Mutating a minibinder against an archaeal Nmd3 domain protein

The target is the Nmd3 N-terminal domain-containing protein from Candidatus Woesearchaeota archaeon.

Target sequence: MKEGIYSNEGYFEAKLQIRPADKKIIDYALSEITKRKNVFIAKEVKLKTGIDFYITSYRFAVSLARNMKRKFGGEIKISRQLYTQHYLTSKLVYRITVLYRVKKQPL

Starting binder sequence: QREELLRKYKKIYREAKKVFKIYKKYAKDDDARYIIIFETNLRKFKEAIEDPSLSEEEKERLFRAQRSAYNWMLRQIYRALQ

Co-folded model of the target and the binder:
């Protein structure tokens, strides 16, 4: 059975983490997300160390992180979780974390 | 059923617009990013409802995303009122 899960309050495919909280990089990321058709920001979490955008497309999240690396330098680390067992009767749900860290000086 | 789902999507869009209007009334000057996000999500959801090239599955994913964004917007209103 296929449903729009009404009780699924945390729907997203990717958490894009930006470290540190650099305004220029955050503004670039927001601009690129707002331009992309059919990609939503499900929520945002701001931390002292950075910002997390919870977005609805993991493919776009990876592409955006690569563009940020190309434009600003830095490193990308990706971890992936596939939730096939939990929803075998309906659909596959992918959740990944894409960490983008701007490398000015290593610590 | 499709027609019932489309009616449901449009109802949720209208409710989200009302909530966004309330959020803008209480938003602080530093909330410009949230205004951009909420407004953009609403516009994209409306466009998706009306887009015949999107499959039912694609519209359902966007509906779930809109519901998440709606709940997040409500939480920001509650925080602003506290």
């Amino acid at each position: 059975m296929k449903e729009g899960i009404y009780s699924n309050e945390g729907y997203f495919e990717a958490k894009l983490q930006i470290r540190p909280a650099d305004k220029k990089i955050i503004d670039y990321a927001l601009s690129e997300i707002t331009k992309r058709k059919n990609v939503f920001i499900a929520k945002e979490v701001k931390l002292k160390t950075g910002i997390d955008f919870y977005i609805t497309s993991y493919r776009f999240a990876v592409s955006l992180a690569r563009n940020m690396k190309r434009k600003f330098g830095g490193e990308i680390k990706i971890s992936r979780q596939l939730y096939t067992q939990h929803y075998l009767t309906s659909k596959l749900v992918y959740r990944i974390t894409v960490l983008y860290r701007v490398k000015k000086q290593p610590l | 059923q499709r027609e019932e789902l489309l009616r449901k999507y449009k109802k949720i869009y209208r409710e989200a617009k009302k909530v966004f209007k309330i959020y803008k009334k209480y938003a602080k000057d530093d909330d410009a990013r949230y205004i951009i996000i909420f407004e953009t999500n609403l516009r994209k959801f409306k466009e998706a409802i009306e887009d015949p090239s999107l499959s039912e599955e694609e519209k359902e994913r966007l509906f779930r995303a809109q519901r998440s964004a709606y709940n997040w917007m409500l939480r920001q209103i509650y925080r602003a009122l506290q």

All structures and outcomes here are computational predictions, judged at the binding interface, and none is a measurement.

The first candidate, R33M/R61Y, is a poorer predicted binder than the starting design, its parent. Arg33, in the binder's second helix, forms a salt bridge with the target's Glu44 and lies against its Leu30 and Phe53. Methionine gives up the bridge and Leu30, though it reaches the target's Ile51. In the third helix, Tyr61 turns a marginal contact into packing on the target's Tyr11 and hydrogen bonds to its Glu13 and Thr56 backbone. The lost salt bridge may outweigh these gains, but neither mutation is tested alone.

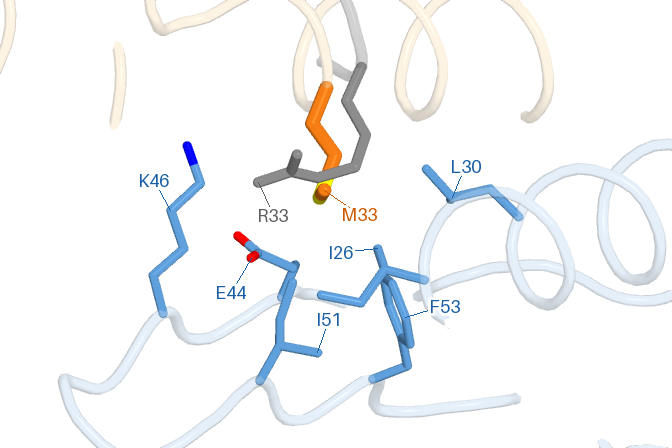
R33M near the target's Leu30, Glu44, Lys46, Ile51 and Phe53, with the old side chain gray, the new one orange and target residues blue. The close-ups each come from a single predicted structure, whose polar contacts are dashed; the text follows the consensus of the predictions, so the two can differ.

With F63Y/W72E, predicted affinity falls. Position 63 of the third helix has no lasting target contact in either form. Further along, Trp72 rests on Lys43 and Glu44 of a target strand, and glutamate lets go of both. A broad ring can cover the carbon stretches of those side chains, whereas an acid may be repelled by the target's Glu44.

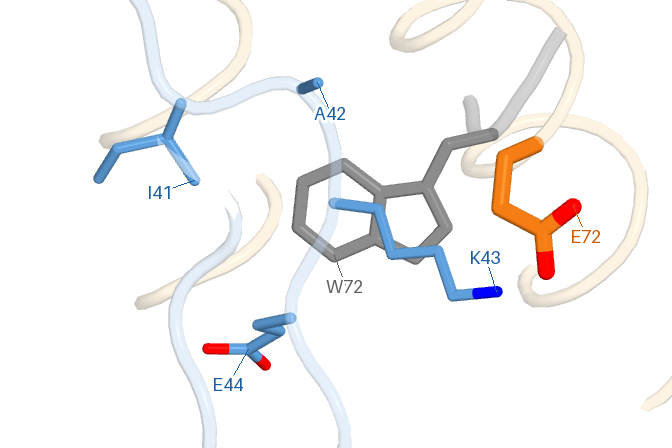
W72E beside the target's Ile41, Ala42, Lys43 and Glu44.

Y34F/R61N/R64S is predicted to be harmless but no help, so the parent stays. Without its hydroxyl, the binder's residue 34 loses its hydrogen bond and packing with the target's Glu44. Asn61 and Ser64 both lie against the target's Tyr11, and Ser64 bonds to its backbone. Either the losses and gains cancel, or these contacts matter little.

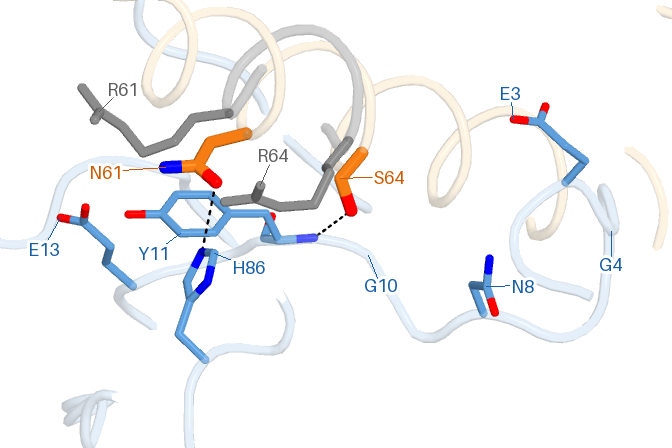
R64S and R61N near the target's Asn8, Gly10, Tyr11 and Glu13.

W72Q alone leaves predicted affinity about where it was and is not kept. Glutamine retains the contact with the target's Lys43 and replaces packing on its Glu44 with a hydrogen bond to that residue's backbone. The ring is evidently replaceable. Unlike glutamate, glutamine is neutral and can donate a hydrogen bond, which may be why it stays engaged.

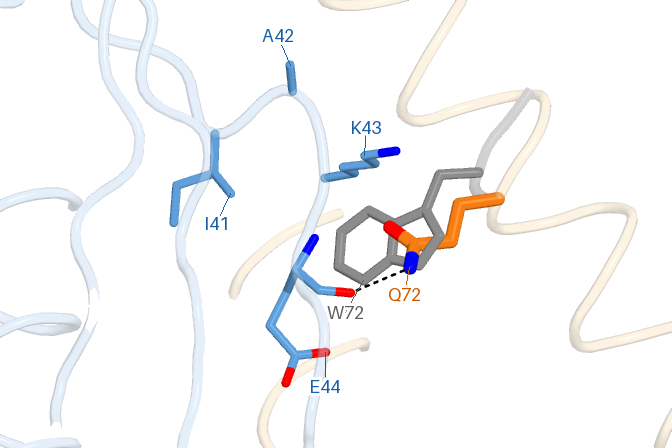
W72Q alongside the target's Ala42, Lys43 and Glu44.

I37K/A69S is far less likely to bind, by the model, which finds no reliable placement for it. The parent's Ile37, in the second helix, sits on the target's Leu30 and Ile41, while Ala69 in the third only grazes the target's Ile41 and Ala42. Burying a charge against hydrophobic side chains is costly, so lysine is the likelier cause.

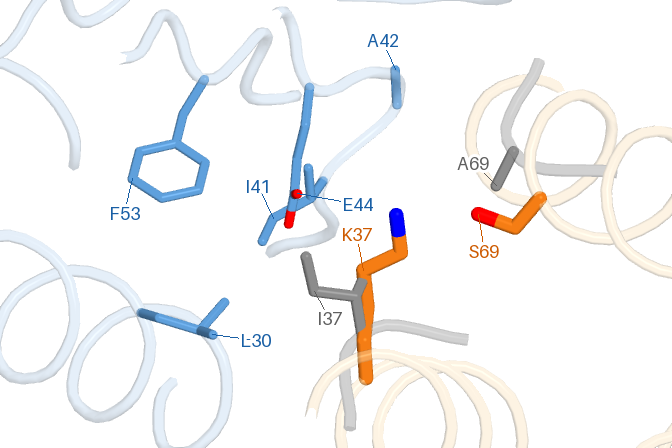
I37K and A69S among the target's Leu30, Ile41, Ala42 and Phe53.

I36L/R64L/W72Q is expected to bind about as well as the parent, which again stays. In the second helix, residue 36 moves from Leu30 to Thr34 along a target helix. Leu64 covers the target's Tyr11 as arginine did, and Gln72 again bonds to the backbone of the target's Glu44. These positions appear to accept some variety.

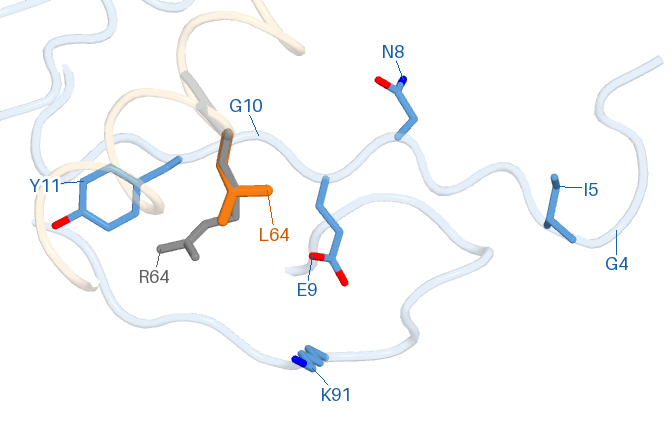
R64L near the target's Asn8, Glu9, Gly10 and Tyr11.

Predicted affinity drops sharply with N41E/L54I/E60D, and no credible complex emerges. The binder's Leu54, in a loop, and Glu60, in the third helix, scarcely reach the target. Asn41 in the second helix, however, lies against the target's Phe40 and hydrogen bonds to its Ile41 backbone. Glutamate is longer, charged and unable to donate a hydrogen bond, making N41E the main suspect.

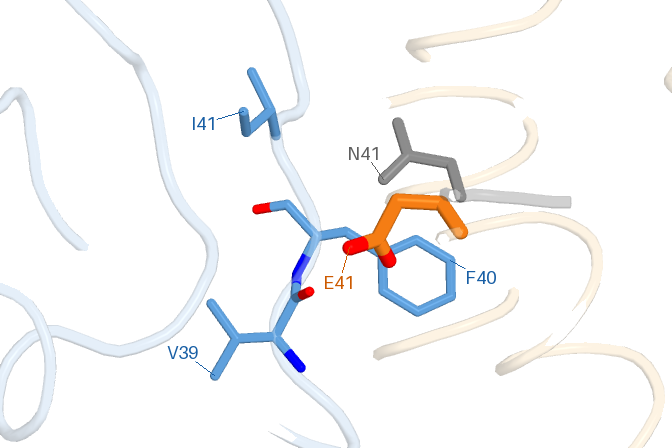
N41E, laid onto the parent's pose, beside the target's Val39, Phe40 and Ile41.

S68G is predicted to be helpful and becomes the new parent. Ser68, in the third helix, hydrogen bonds to the backbone of the target's Tyr11, whereas glycine merely brushes the target's Gly10. The binder's Trp72 gains contact with the target's Ala42. Glycine usually destabilizes a helix, but removing the side chain may let this one settle closer to the target. Here a design improves despite losing a hydrogen bond.

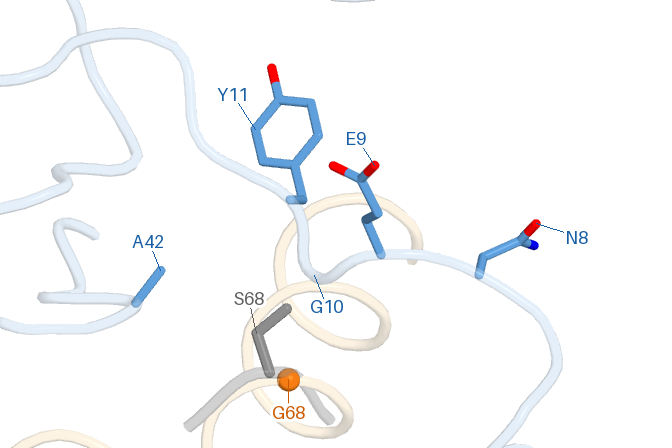
S68G near the target's Glu9, Gly10, Tyr11 and Ala42.

A65E/R67N, also in the third helix, is expected to be a weaker binder than this new parent. Ala65 sits against the target's Phe40, and glutamate extends to its Tyr11 and Thr56 as well. Asn67 drops arginine's contact with the target's Gly4. Elsewhere, the binder's Lys44 loses its bond to the target's Thr34 backbone, which the binder's Arg43 picks up. A larger, charged residue at 65 may fit poorly against Phe40 despite touching more of the target.

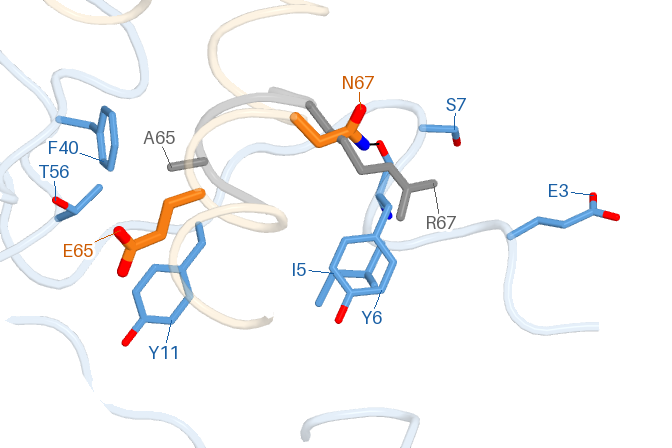
A65E and R67N near the target's Tyr6, Tyr11, Phe40 and Thr56.

R67E/A69S makes a better predicted binder, and both mutations are carried forward. Glu67 also gives up the target's Gly4, suggesting that this contact is dispensable. Ser69 rests against the target's Ala42, which alanine hardly reached. The binder's Tyr34 and Ile36 lose their contacts with the target's Glu44 and Leu30, respectively, so the contacts only partly explain the gain. Serine's acceptance here adds to the suspicion that lysine was the problem in I37K/A69S.

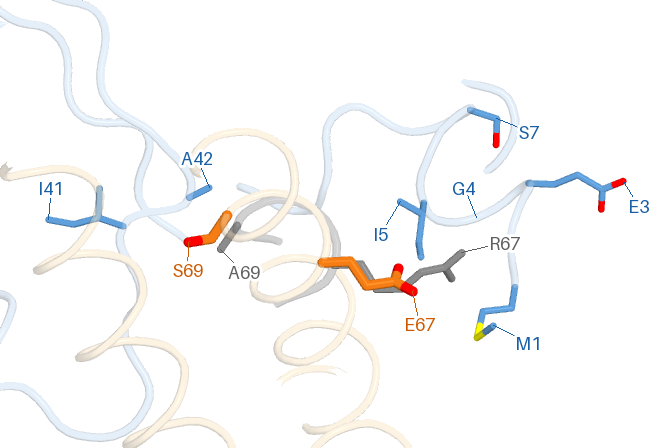
R67E and A69S near the target's Gly4, Ile41 and Ala42.

R43L/R61I/E67H is predicted to be harmful. In the second helix, Leu43 loses arginine's faint contact with the target's Thr34. Ile61 still lies on the target's Tyr11, and residue 67 remains out of contact. The binder's Arg75 even gains a salt bridge with the target's Glu9. The contacts do not explain this decline.

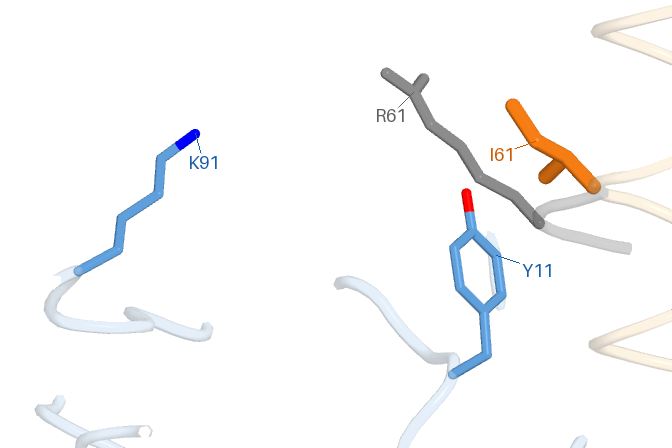
R61I with the target's Tyr11 and Lys91.

R61E/G68P/W72V is expected to be a much weaker binder, and it sits differently on the target. Glu61 leaves the target's Tyr11, Val72 leaves its Lys43 and Glu44, and Pro68 meets its Asn8. The binder's Leu54 and Leu62 also come away from the target's Asn38. Proline lacks the backbone NH that a helix needs and may distort the third helix, though the lost contacts could also contribute.

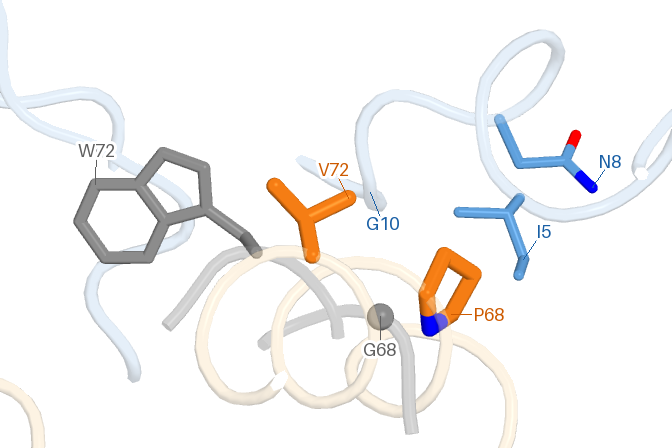
W72V and G68P, with the old binder laid onto the new pose, near the target's Ile5, Asn8 and Gly10.

With Q1S/R61K/Q66M, predicted affinity rises, and this candidate takes over as parent. Residue 1, at the binder's tip, has no stable contact before or after, and Lys61 keeps arginine's place on the target's Tyr11. In the third helix, Met66 settles against the target's Phe40, which glutamine only skimmed. A flexible hydrophobic side chain suits an aromatic ring, so Q66M is a plausible source of the gain, although it is not tested alone.

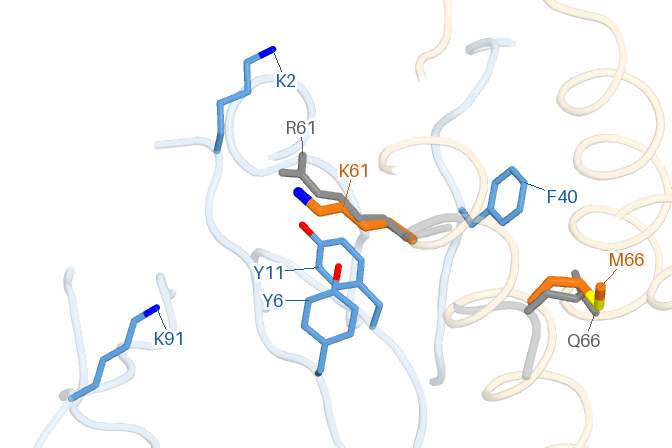
R61K and Q66M near the target's Tyr6, Tyr11 and Phe40.

S69Y is less likely to bind, by the model. Serine rests on the target's Ala42, while tyrosine spreads across its Ile41, Ala42 and Glu44, with hydrogen bonds to the Ala42 backbone and to Glu44. Meanwhile the second helix loosens: Arg33 stops packing on the target's Glu44, and both Ile37 and Asn41 lose their hold on the target's Ile41. The bulky ring seems to win its contacts by displacing more valuable ones.

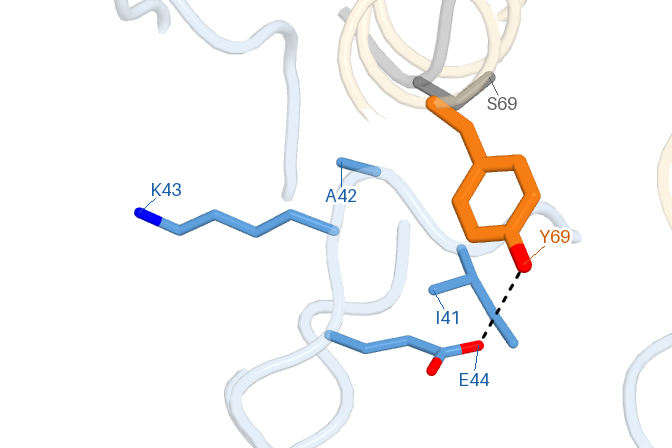
S69Y against the target's Ile41, Ala42, Lys43 and Glu44.

N41L/K44Y is a far poorer predicted binder, with no dependable binding arrangement. In the parent's second helix, Lys44 hydrogen bonds to the backbone of the target's Ile33, Thr34, Arg36 and Val39, where a helix runs into a loop. Its ammonium group probably caps the carbonyls exposed there, a role tyrosine could hardly fill. Leu41, for its part, cannot make asparagine's hydrogen bond to the target's Ile41 backbone. Either loss could be decisive.

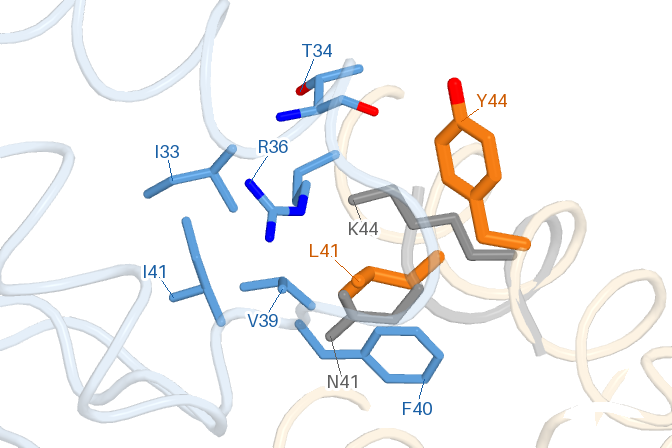
K44Y and N41L, laid onto the parent's pose, near the target's Ile33, Thr34, Arg36, Val39, Phe40 and Ile41.

I37A/L54K/R75Q is predicted to be severely harmful, and the model cannot place it with confidence. In the parent, Ile37 covers the target's Ile41, Leu54 lies against its Asn38, and Arg75 in the third helix pairs with its Glu9. Alanine would leave a hydrophobic gap, lysine would bring a positive charge near the target's Lys37, and glutamine cannot form a salt bridge. Their shares cannot be separated, but both candidates that replace Ile37 fare very badly.

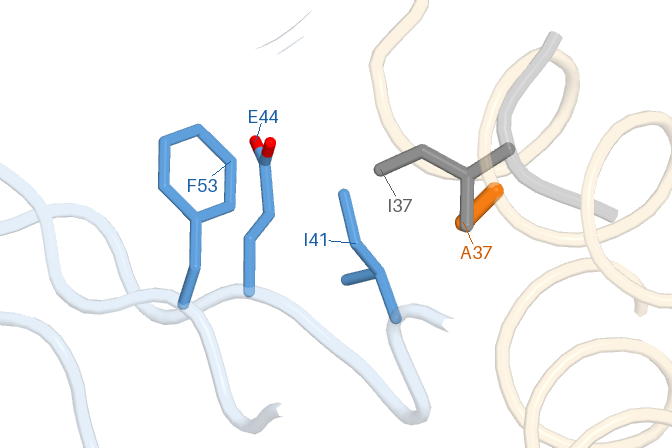
I37A, laid onto the parent's pose, near the target's Ile41, Glu44 and Phe53.

The best design overall carries Q1S/R61K/Q66M/R67E/S68G/A69S. It is expected to be a much stronger binder than the starting design, and its interface is predicted with confidence.

Final binder sequence: SREELLRKYKKIYREAKKVFKIYKKYAKDDDARYIIIFETNLRKFKEAIEDPSLSEEEKEKLFRAMEGSYNWMLRQIYRALQ

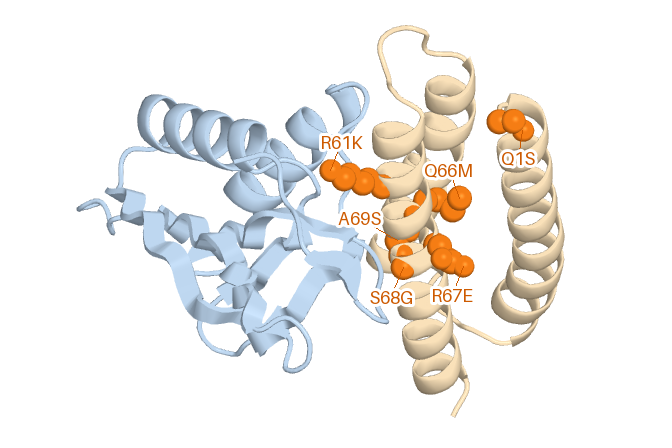
The whole final complex, with the target pale blue, the binder pale orange and the side chains that differ from the start as orange spheres.

Against this target, the predictions favor a second helix that keeps hydrophobic Ile37 on the target's Ile41, Asn41 bonded to that same residue's backbone, and Lys44 at the end of the target's helix. Arg33, paired with the target's Glu44, also appears worth keeping. These four positions were changed only alongside others, so their importance is inferred. The target's Phe40 is the hub of the modelled interface, surrounded by the binder's Asn41, Lys44, Phe45, Leu62, Ala65 and Met66, and it seems to welcome nonpolar cover. At the edges, the binder's Asp51 and Arg75 form salt bridges with the target's Lys37 and Glu9.

Along the third helix, the predictions favor small residues where the chains come close: alanine at 65, glycine at 68 and serine at 69. Position 72 accepts tryptophan or glutamine, and positions 34, 36 and 64 appear tolerant. The predictions disfavor bulk at 69 and, on the evidence of combined mutations, a charged or shortened side chain at 37, acids at 41, 65 or 72, and proline at 68. Above all, they disfavor new contacts that come at the expense of the second helix's hold on the target.